# Reading a nanobody interface on a Bacillota acyltransferase

## What does the binder cover?

The target is an acyltransferase from Bacillota; the sequence shown may be only one domain of it. The binder, a nanobody, covers a patch built from a strand (Lys92 to Lys96), a neighbouring loop (Lys78 to Asp82) and the start of a helix at Asp99. The patch mixes the positive charges of three lysines with the greasy surfaces of Pro81, Ile93 and Ile94.

Structures and outcomes here are all computed: each result is a predicted change in binding, and none has been measured.

Target sequence: EPYLISFGNNVHIASGVTFVNHDVTAYMFQNMDNKKYKMRYGEIKIGDNVFVGTNSTILYDVKIGNNVIIGAGSLVNKSIPDGVIVGGVPCKIIGKFDDYKKRIEFIDNM

Starting binder sequence: QVQLVESGGGLVQVGGSLRLSCVVSGSTFSDGLVGWYRQAPGKRREMVADIISDGNANYAGSVKGRFTISRDNAKKTSYLQMNNVKPEDTGVYYCRLLDSGSYWGQGTQVTVSS

Here is the predicted structure of the unmutated complex.
């Protein structure tokens, strides 16, 4: 299943990050309904310049854009657009990548 | 399917006030960044204001102190309160939701008359 996860350039994954590229709830529903359900699989695609904070979980069928910071302990249950900082369970946009980068650049150039 | 519908545009006199609304459907809304942009004839579309879920807002310098963005996550609605409007505020105002993708409304015209 490693073929379902792809990374762009300059991607940094902290410790304890989990990638979930399939959903096995079909087994549970088959038992409930006595019917066939399909198992679900999906790719995880990560763009360029991405940081994924420690102990975050990234679910299947997620496309993470470019210039993204994912805060520690986040649940990424949907695709994330370019240029944002996300955090929480489930994750939500909590800031802009460029605003944070500018703050760091200002501090470092003092 | 995500849909954004702006309303509240129209004709307003210089120095007057107007409140725009953007109702969003087909999205969680509360997870995203909501923004208002505007485009005058012959000019590029520019950011006016945006706001994240906790209420933290950012404004373009040209509107700071005059406009206020807010959001009501329960109603999936964003508001742009425009006070002390100026002729340069004339344009089409677009609501934008940045979530798993970038979604735009069709726009609402604001015309400031002297």
């Amino acid at each position: 299943e490693p073929y379902l996860i792809s990374f762009g350039n300059n991607v940094h994954i902290a410790s304890g990050v989990t990638f979930v590229n399939h959903d096995v709830t079909a087994y549970m529903f088959q038992n409930m309904d006595n019917k066939k359900y399909k198992m679900r699989y999906g790719e995880i695609k990560i763009g360029d310049n991405v940081f994924v904070g420690t102990n975050s979980t990234i679910l299947y069928d997620v496309k993470i854009g470019n210039n993204v910071i994912i805060g520690a302990g986040s649940l990424v249950n949907k695709s994330i657009p370019d240029g944002v900082i996300v955090g929480g369970v489930p994750c939500k946009i909590i800031g802009k990548f460029d605003d944070y980068k500018k703050r760091i650049e200002f501090i470092d150039n003092m | 399917q995500v849909q954004l519908v702006e309303s509240g545009g129209g004709l307003v006199q210089v120095g007057g006030s107007l409140r725009l609304s953007c109702v969003v459907s087909g999205s969680t809304f509360s997870d995203g960044l909501v923004g208002w942009y505007r485009q005058a004839p012959g000019k590029r579309r520019e950011m006016v204001a945006d706001i994240i879920s906790d209420g933290n807002a950012n404004y373009a310098g040209s509107v700071k102190g005059r406009f206020t963005i807010s959001r009501d996550n329960a109603k999936k609605t964003s508001y742009l309160q425009m006070n002390n409007v100026k002729p340069e505020d004339t344009g089409v105002y677009y609501c934008r939701l940045l979530d798993s993708g970038s979604y735009w409304g069709q726009g609402t015209q604001v015309t400031v008359s002297s």

Residues are numbered sequentially along each chain. Both chains have an Asp99, so the text always says which is meant.

In the starting model, the binder's Asp31 (CDR1) and Asp99 (CDR3) form salt bridges with the target's Lys78, and Asp50 (CDR2) forms one with Lys96. Leu33 packs against Ile93, Ile52 against Ile94, Leu98 against Pro81 and Ser100 against Ser79. The backbone of Asp31 also hydrogen-bonds with that of Ile93.

Each design below is compared with the parent, meaning the best design so far. A design predicted to be better becomes the next parent.

## 1. p.Ser102Asp

Estimate whether p.Ser102Asp, a substitution late in CDR3, improves, impairs or maintains binding.

Result: Likely improves, by a plain margin, so Asp102 is carried forward. Ser102 has no lasting contact with the target, and Asp102 only grazes Pro81. Elsewhere, the binder's Asp31 loses its packing on Lys78. These contacts do not explain the predicted gain.

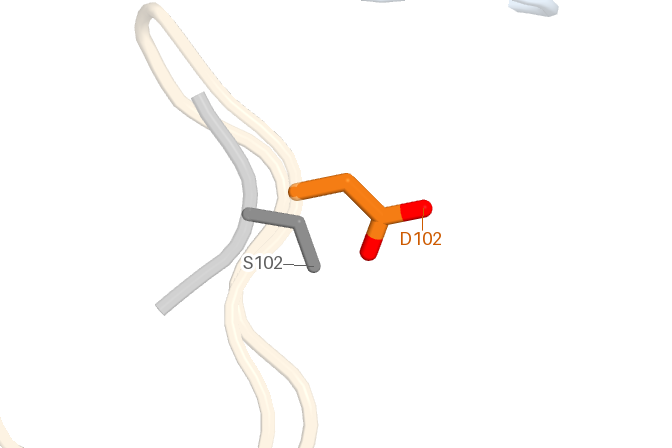
Close-up of p.Ser102Asp, with the old side chain in gray and the new one in orange; no residue of the target, which is coloured blue in these views, is close enough to be drawn. These views use one predicted model apiece and draw its polar contacts as dashes; the text counts only contacts that most of the models share.

## 2. p.Asp50Gly

If p.Asp50Gly in CDR2 were the only difference from the parent, would predicted binding remain the same?

Result: No, it would decrease, and by a large margin; the parent stays. Asp50 forms a salt bridge with the target's Lys96. Glycine has no side chain to replace it, and the model no longer finds a dependable placement for the binder. Losing the negative charge opposite a lysine is the probable reason.

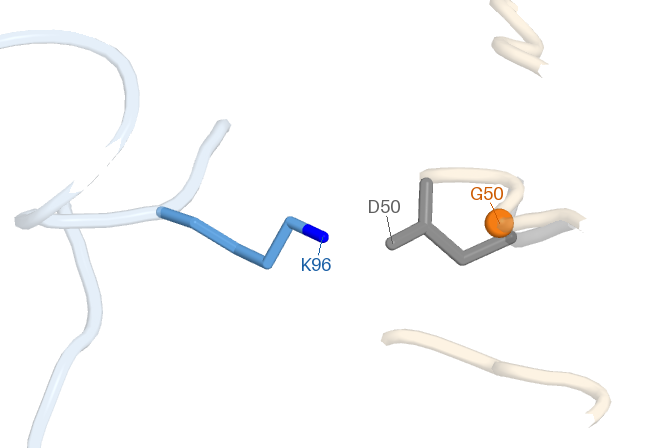
Close-up of p.Asp50Gly, laid onto the parent's pose, with the target's Lys96.

## 3. p.Ser100Trp

Does the p.Ser100Trp variant, altered in the middle of CDR3, gain or lose affinity for the target compared with the parent?

Result: It is predicted to lose a great deal of affinity, and the parent is kept. Ser100 lightly touches the target's Ser79, Ile80 and Pro81. With Trp100 the prediction offers no trustworthy arrangement, so no new contacts can be read. A large, rigid aromatic ring probably cannot take the place of a small serine here.

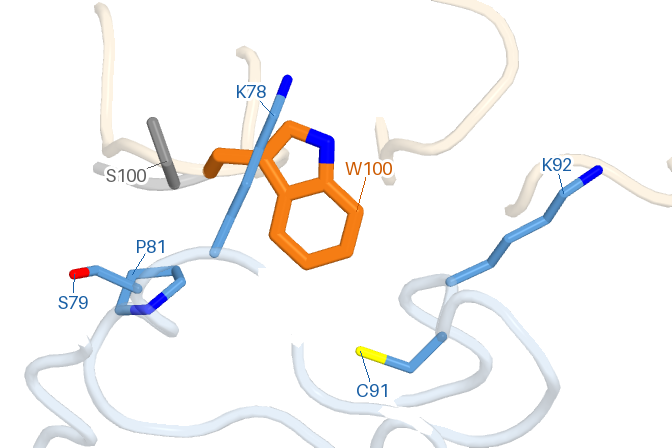
Close-up of p.Ser100Trp, with the target's Lys78, Ser79, Pro81, Cys91 and Lys92.

## 4. p.Asp54Asn

In a hypothetical where the parent acquires p.Asp54Asn in CDR2, which direction does predicted binding move?

Result: Probably nowhere; it stays flat, and the parent is unchanged. The substitution removes a negative charge while keeping nearly the same size. Neither Asp54 nor Asn54 holds a lasting contact with the target in this pair of models, which fits the lack of any clear effect.

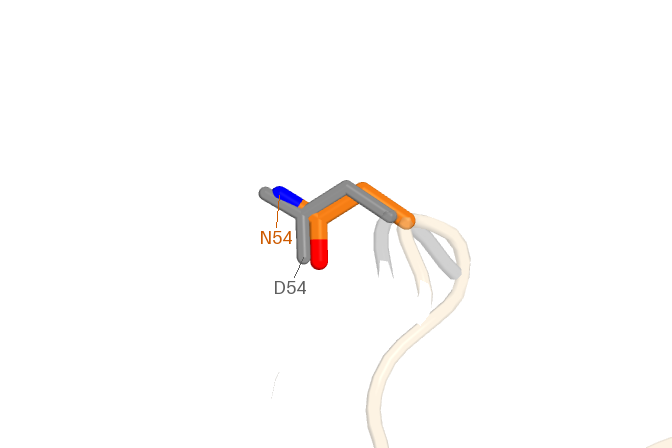
Close-up of p.Asp54Asn; no target residue is close enough to be drawn.

## 5. p.Thr28Tyr

Estimate whether p.Thr28Tyr, in CDR1, improves, impairs or maintains binding.

Result: Likely impairs, by a plain margin, so Thr28 stays. Neither the threonine nor the much larger, aromatic tyrosine makes a lasting contact with the target. The contacts therefore leave the predicted loss unexplained.

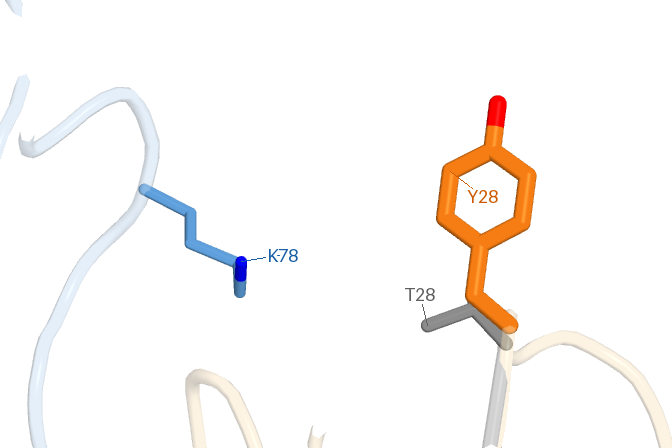
Close-up of p.Thr28Tyr, with the target's Lys78.

## 6. p.Leu98Trp with p.Ser100Thr

If p.Leu98Trp and p.Ser100Thr, both in CDR3, were the only differences from the parent, would predicted binding remain the same?

Result: No, it would decrease sharply, and neither substitution is kept. In the parent, Leu98 packs against the target's Pro81, while Ser100 makes light contact with Ser79, Ile80 and Pro81. The double variant has no reliable modelled position. Tryptophan is much bulkier than leucine and may not fit, but this design alone cannot separate its effect from that of Thr100.

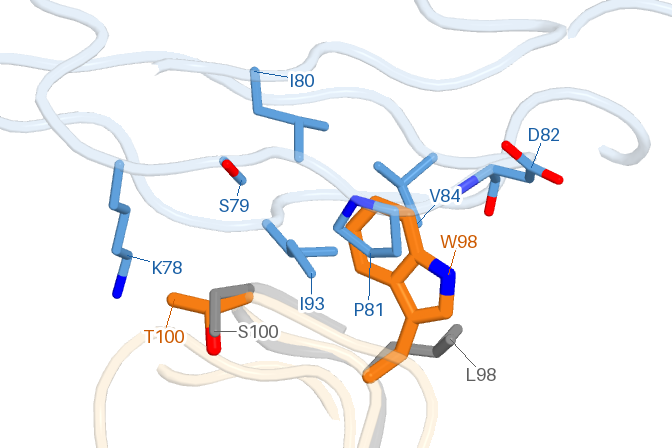
Close-up of p.Leu98Trp and p.Ser100Thr, laid onto the parent's pose, with the target's Lys78, Ser79, Ile80, Pro81, Asp82, Val84 and Ile93.

## 7. p.Leu98Phe

Does the p.Leu98Phe variant, with a single substitution in CDR3, gain or lose affinity for the target compared with the parent?

Result: It loses affinity, and the predicted loss is large; Leu98 remains. The parent's leucine packs against Pro81. Phenylalanine is also hydrophobic, yet the model cannot place this variant with confidence. Greasiness alone is evidently not enough in the prediction, and the larger, flat ring probably suits the space less well.

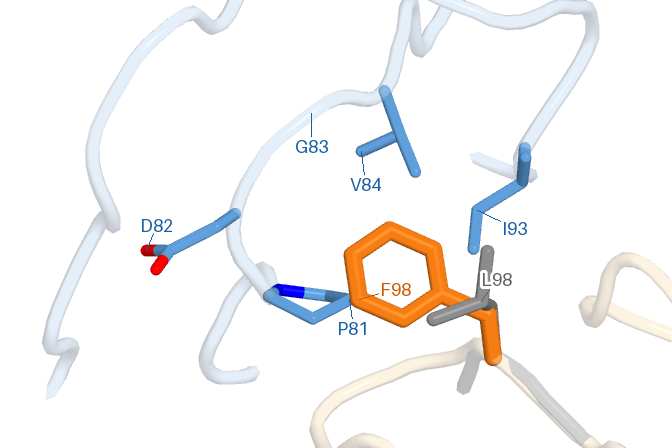
Close-up of p.Leu98Phe, laid onto the parent's pose, with the target's Pro81, Asp82, Gly83, Val84 and Ile93.

## 8. p.Ser100Arg

In a hypothetical where the parent acquires p.Ser100Arg in CDR3, which direction does predicted binding move?

Result: Probably nowhere; the two are about level, and the parent stays. Ser100's light touches on Ser79, Ile80 and Pro81 give way to Arg100 packing against Lys78. Placing one positive charge beside another may cancel what the extra contact brings. Since this long, flexible side chain is tolerated, size alone does not decide what position 100 accepts.

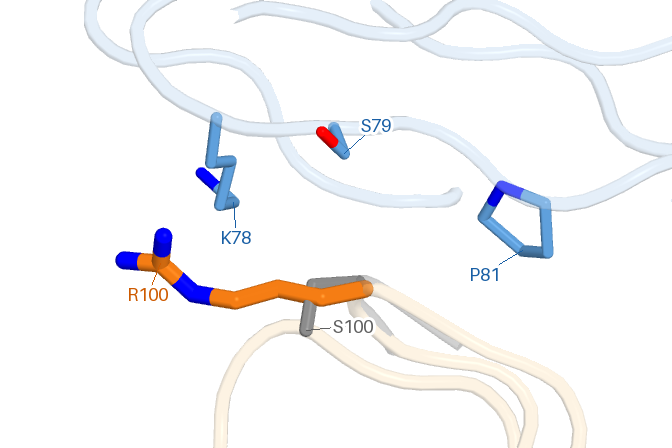
Close-up of p.Ser100Arg, with the target's Lys78, Ser79 and Pro81.

## 9. p.Ser100Pro

Estimate whether p.Ser100Pro, at the same CDR3 position, improves, impairs or maintains binding.

Result: Likely impairs, and severely; the parent is retained. The serine's light contacts with Ser79, Ile80 and Pro81 cannot be compared with new ones, because the proline variant yields no convincing pose. Proline is small but stiffens the backbone, so a loop shape that no longer suits the target is a reasonable inference.

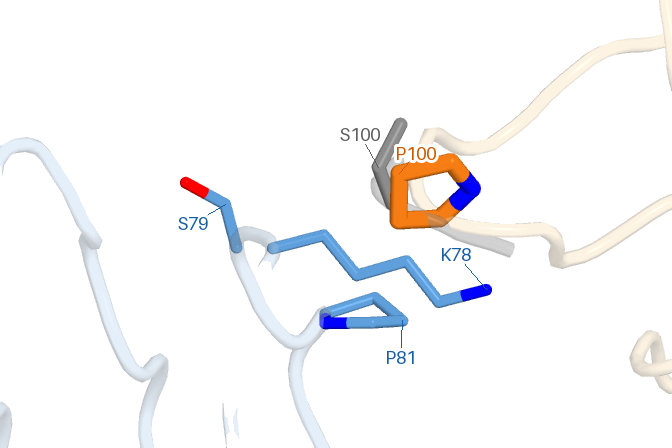
Close-up of p.Ser100Pro, with the target's Lys78, Ser79 and Pro81.

## 10. p.Asn58Asp

If p.Asn58Asp, at the far end of CDR2, were the only difference from the parent, would predicted binding remain the same?

Result: Yes, it would remain about the same, so the parent is not replaced. Asn58 has no lasting contact. Asp58 gains a salt bridge with the target's Lys96, but also brings its negative charge close to the target's own Asp99. Attraction and repulsion plausibly offset each other.

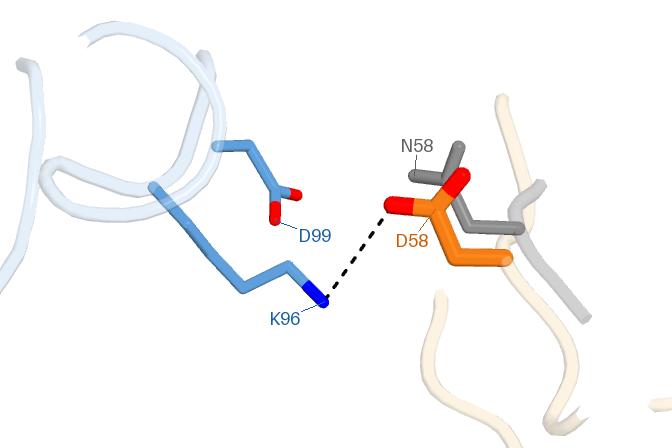
Close-up of p.Asn58Asp, with the target's Lys96 and Asp99.

## 11. p.Leu98Phe with p.Gly101Pro

Does the variant carrying p.Leu98Phe and p.Gly101Pro, both in CDR3, gain or lose affinity compared with the parent?

Result: It is predicted to lose affinity heavily, and the parent stands. Leu98 packs against Pro81, which Gly101 also brushes; the variant has no well-supported pose. Phe98 is already predicted to be very damaging by itself, and Pro101 does not rescue it. What Pro101 would do alone remains unknown.

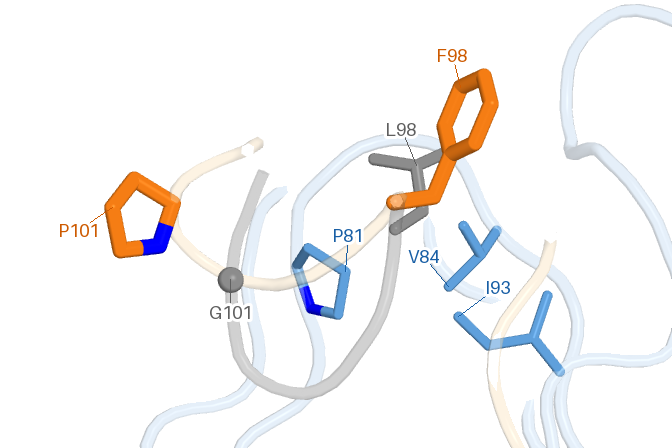
Close-up of p.Leu98Phe and p.Gly101Pro, laid onto the parent's pose, with the target's Pro81, Val84 and Ile93.

## 12. p.Ser53Leu with p.Asp99Ile

In a hypothetical where the parent acquires p.Ser53Leu in CDR2 and p.Asp99Ile in CDR3, which direction does predicted binding move?

Result: Downward, most likely, and a long way; neither substitution is adopted. In the parent, Ser53 grazes Lys92, and the binder's Asp99 lightly touches Lys78, Ser79, Pro81 and Ile93. The double variant gives no pose worth trusting. Isoleucine removes a negative charge near Lys78, which may contribute, but the two changes are not separated.

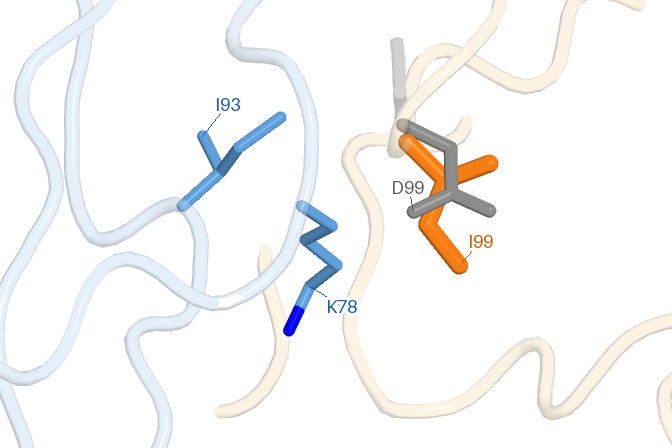
Close-up of p.Asp99Ile on the binder, with the target's Lys78 and Ile93.

## 13. p.Ile52Ala with p.Asn58Ser

Estimate whether p.Ile52Ala and p.Asn58Ser, both in CDR2, together improve, impair or maintain binding.

Result: Likely improve, by a plain margin, and both are carried forward. Ala52 still packs against Ile94 despite being smaller, and Ser58 lightly touches Lys96 and the target's Asp99, where Asn58 had no lasting contact. Nearby, Asp50 now packs on Lys96, while Ser53 packs on Lys92 and forms a backbone-to-backbone hydrogen bond with Ile93. The smaller side chains may let CDR2 sit closer, though the credit cannot be divided between them.

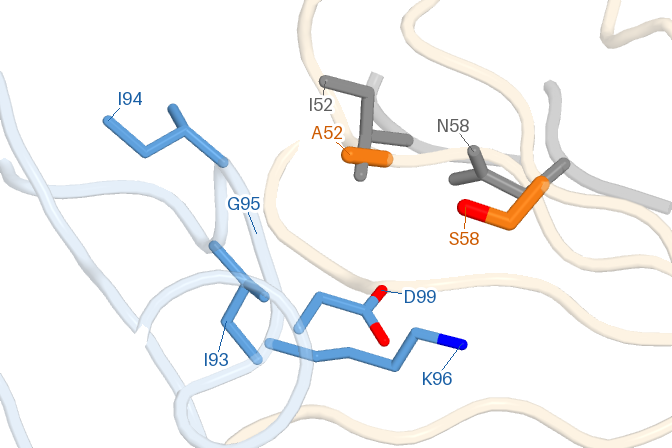
Close-up of p.Ile52Ala and p.Asn58Ser, with the target's Ile93, Ile94, Gly95, Lys96 and Asp99.

## 14. p.Asp54Asn, in the new parent

If p.Asp54Asn in CDR2 were the only difference from the current parent, which has Ala52 and Ser58, would predicted binding remain the same?

Result: No, it would increase, by a plain margin, and Asn54 is kept. Position 54 now packs against the target's Ile94, both as aspartate and as asparagine. An uncharged side chain may be easier to place against a hydrophobic isoleucine than a charged one. In the earlier parent, the same substitution had no lasting contact and no clear effect, so its value appears to depend on its surroundings.

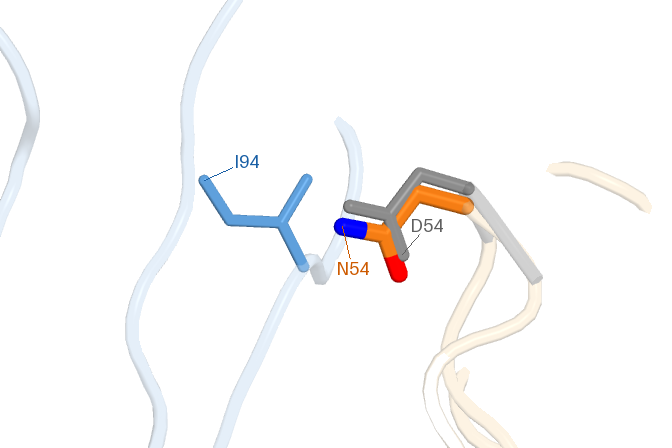
Close-up of p.Asp54Asn in the new parent, with the target's Ile94.

## 15. p.Asp50Glu with p.Ser58Gly

Does the variant carrying p.Asp50Glu and p.Ser58Gly, both in CDR2, gain or lose affinity compared with the parent?

Result: It is predicted to lose affinity, by a plain margin, and the parent remains. Glu50 keeps both the packing and the salt bridge with Lys96, but its negative charge lies close to the target's Asp99. Gly58 gives up the hydrogen bond that Ser58 makes to that same Asp99. Either change could contribute, and the pair does not show which matters more.

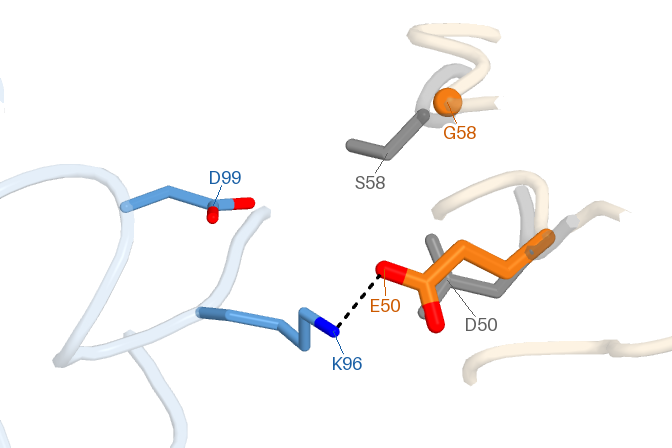
Close-up of p.Asp50Glu and p.Ser58Gly, with the target's Lys96 and Asp99.

## 16. p.Gly32Tyr with p.Leu98Arg

In a hypothetical where the parent acquires p.Gly32Tyr in CDR1 and p.Leu98Arg in CDR3, which direction does predicted binding move?

Result: Downward, most likely, and by a large margin; the parent is unchanged. Gly32 only brushes Ile93, whereas Leu98 packs against Pro81. No credible pose emerges for the variant. Replacing a hydrophobic side chain with a charged one at Pro81 is a likely problem, but a bulky tyrosine in place of glycine could also contribute.

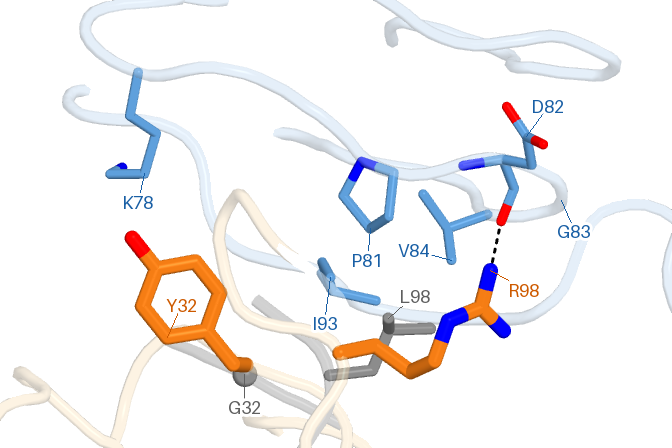
Close-up of p.Leu98Arg and p.Gly32Tyr, with the target's Lys78, Pro81, Asp82, Gly83, Val84 and Ile93.

## Which design is best overall?

The best design carries p.Ser102Asp, p.Ile52Ala, p.Asn58Ser and p.Asp54Asn. It is predicted to bind far better than the starting design, and its modelled interface is held with moderate confidence.

Final binder sequence: QVQLVESGGGLVQVGGSLRLSCVVSGSTFSDGLVGWYRQAPGKRREMVADIASNGNASYAGSVKGRFTISRDNAKKTSYLQMNNVKPEDTGVYYCRLLDSGDYWGQGTQVTVSS

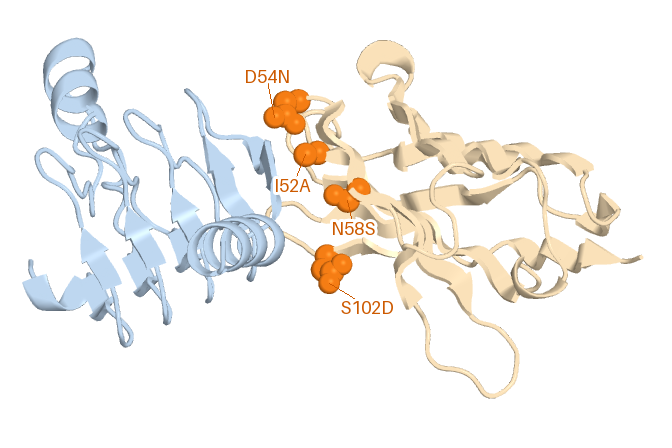
The whole final complex, with the target in pale blue, the binder in pale orange and the side chains that differ from the start as orange spheres.

## What does this target want from a binder?

The predictions favor negative charge opposite the lysines. Asp50 faces Lys96, and removing its side chain is very damaging; glutamate keeps the salt bridge but appears only in a weaker pair. The binder's Asp31 and Asp99 face Lys78. Asp31 is never varied, and Asp99 is replaced only alongside another change, so their importance is inferred from contacts.

At Pro81 the predictions favor leucine. Phe98 fails by itself, while Trp98 and Arg98 fail in company. Position 100 favors serine: arginine is tolerated, but tryptophan and proline are not.

Along Ile93 and Ile94, CDR2 does well with modest side chains: Ala52, Ser53 and Asn54. Ser58 can hydrogen-bond to the target's Asp99, where added negative charge brings no predicted gain. Asp102 helps and Tyr28 hurts for reasons the contacts do not reveal.

What to avoid, then, is losing the acid at Lys96, putting a bulky ring at Pro81, and stiffening CDR3 at position 100. The repeated Asn54 substitution adds a general lesson: a change with no effect in one parent can be worth testing again once its neighbours have changed.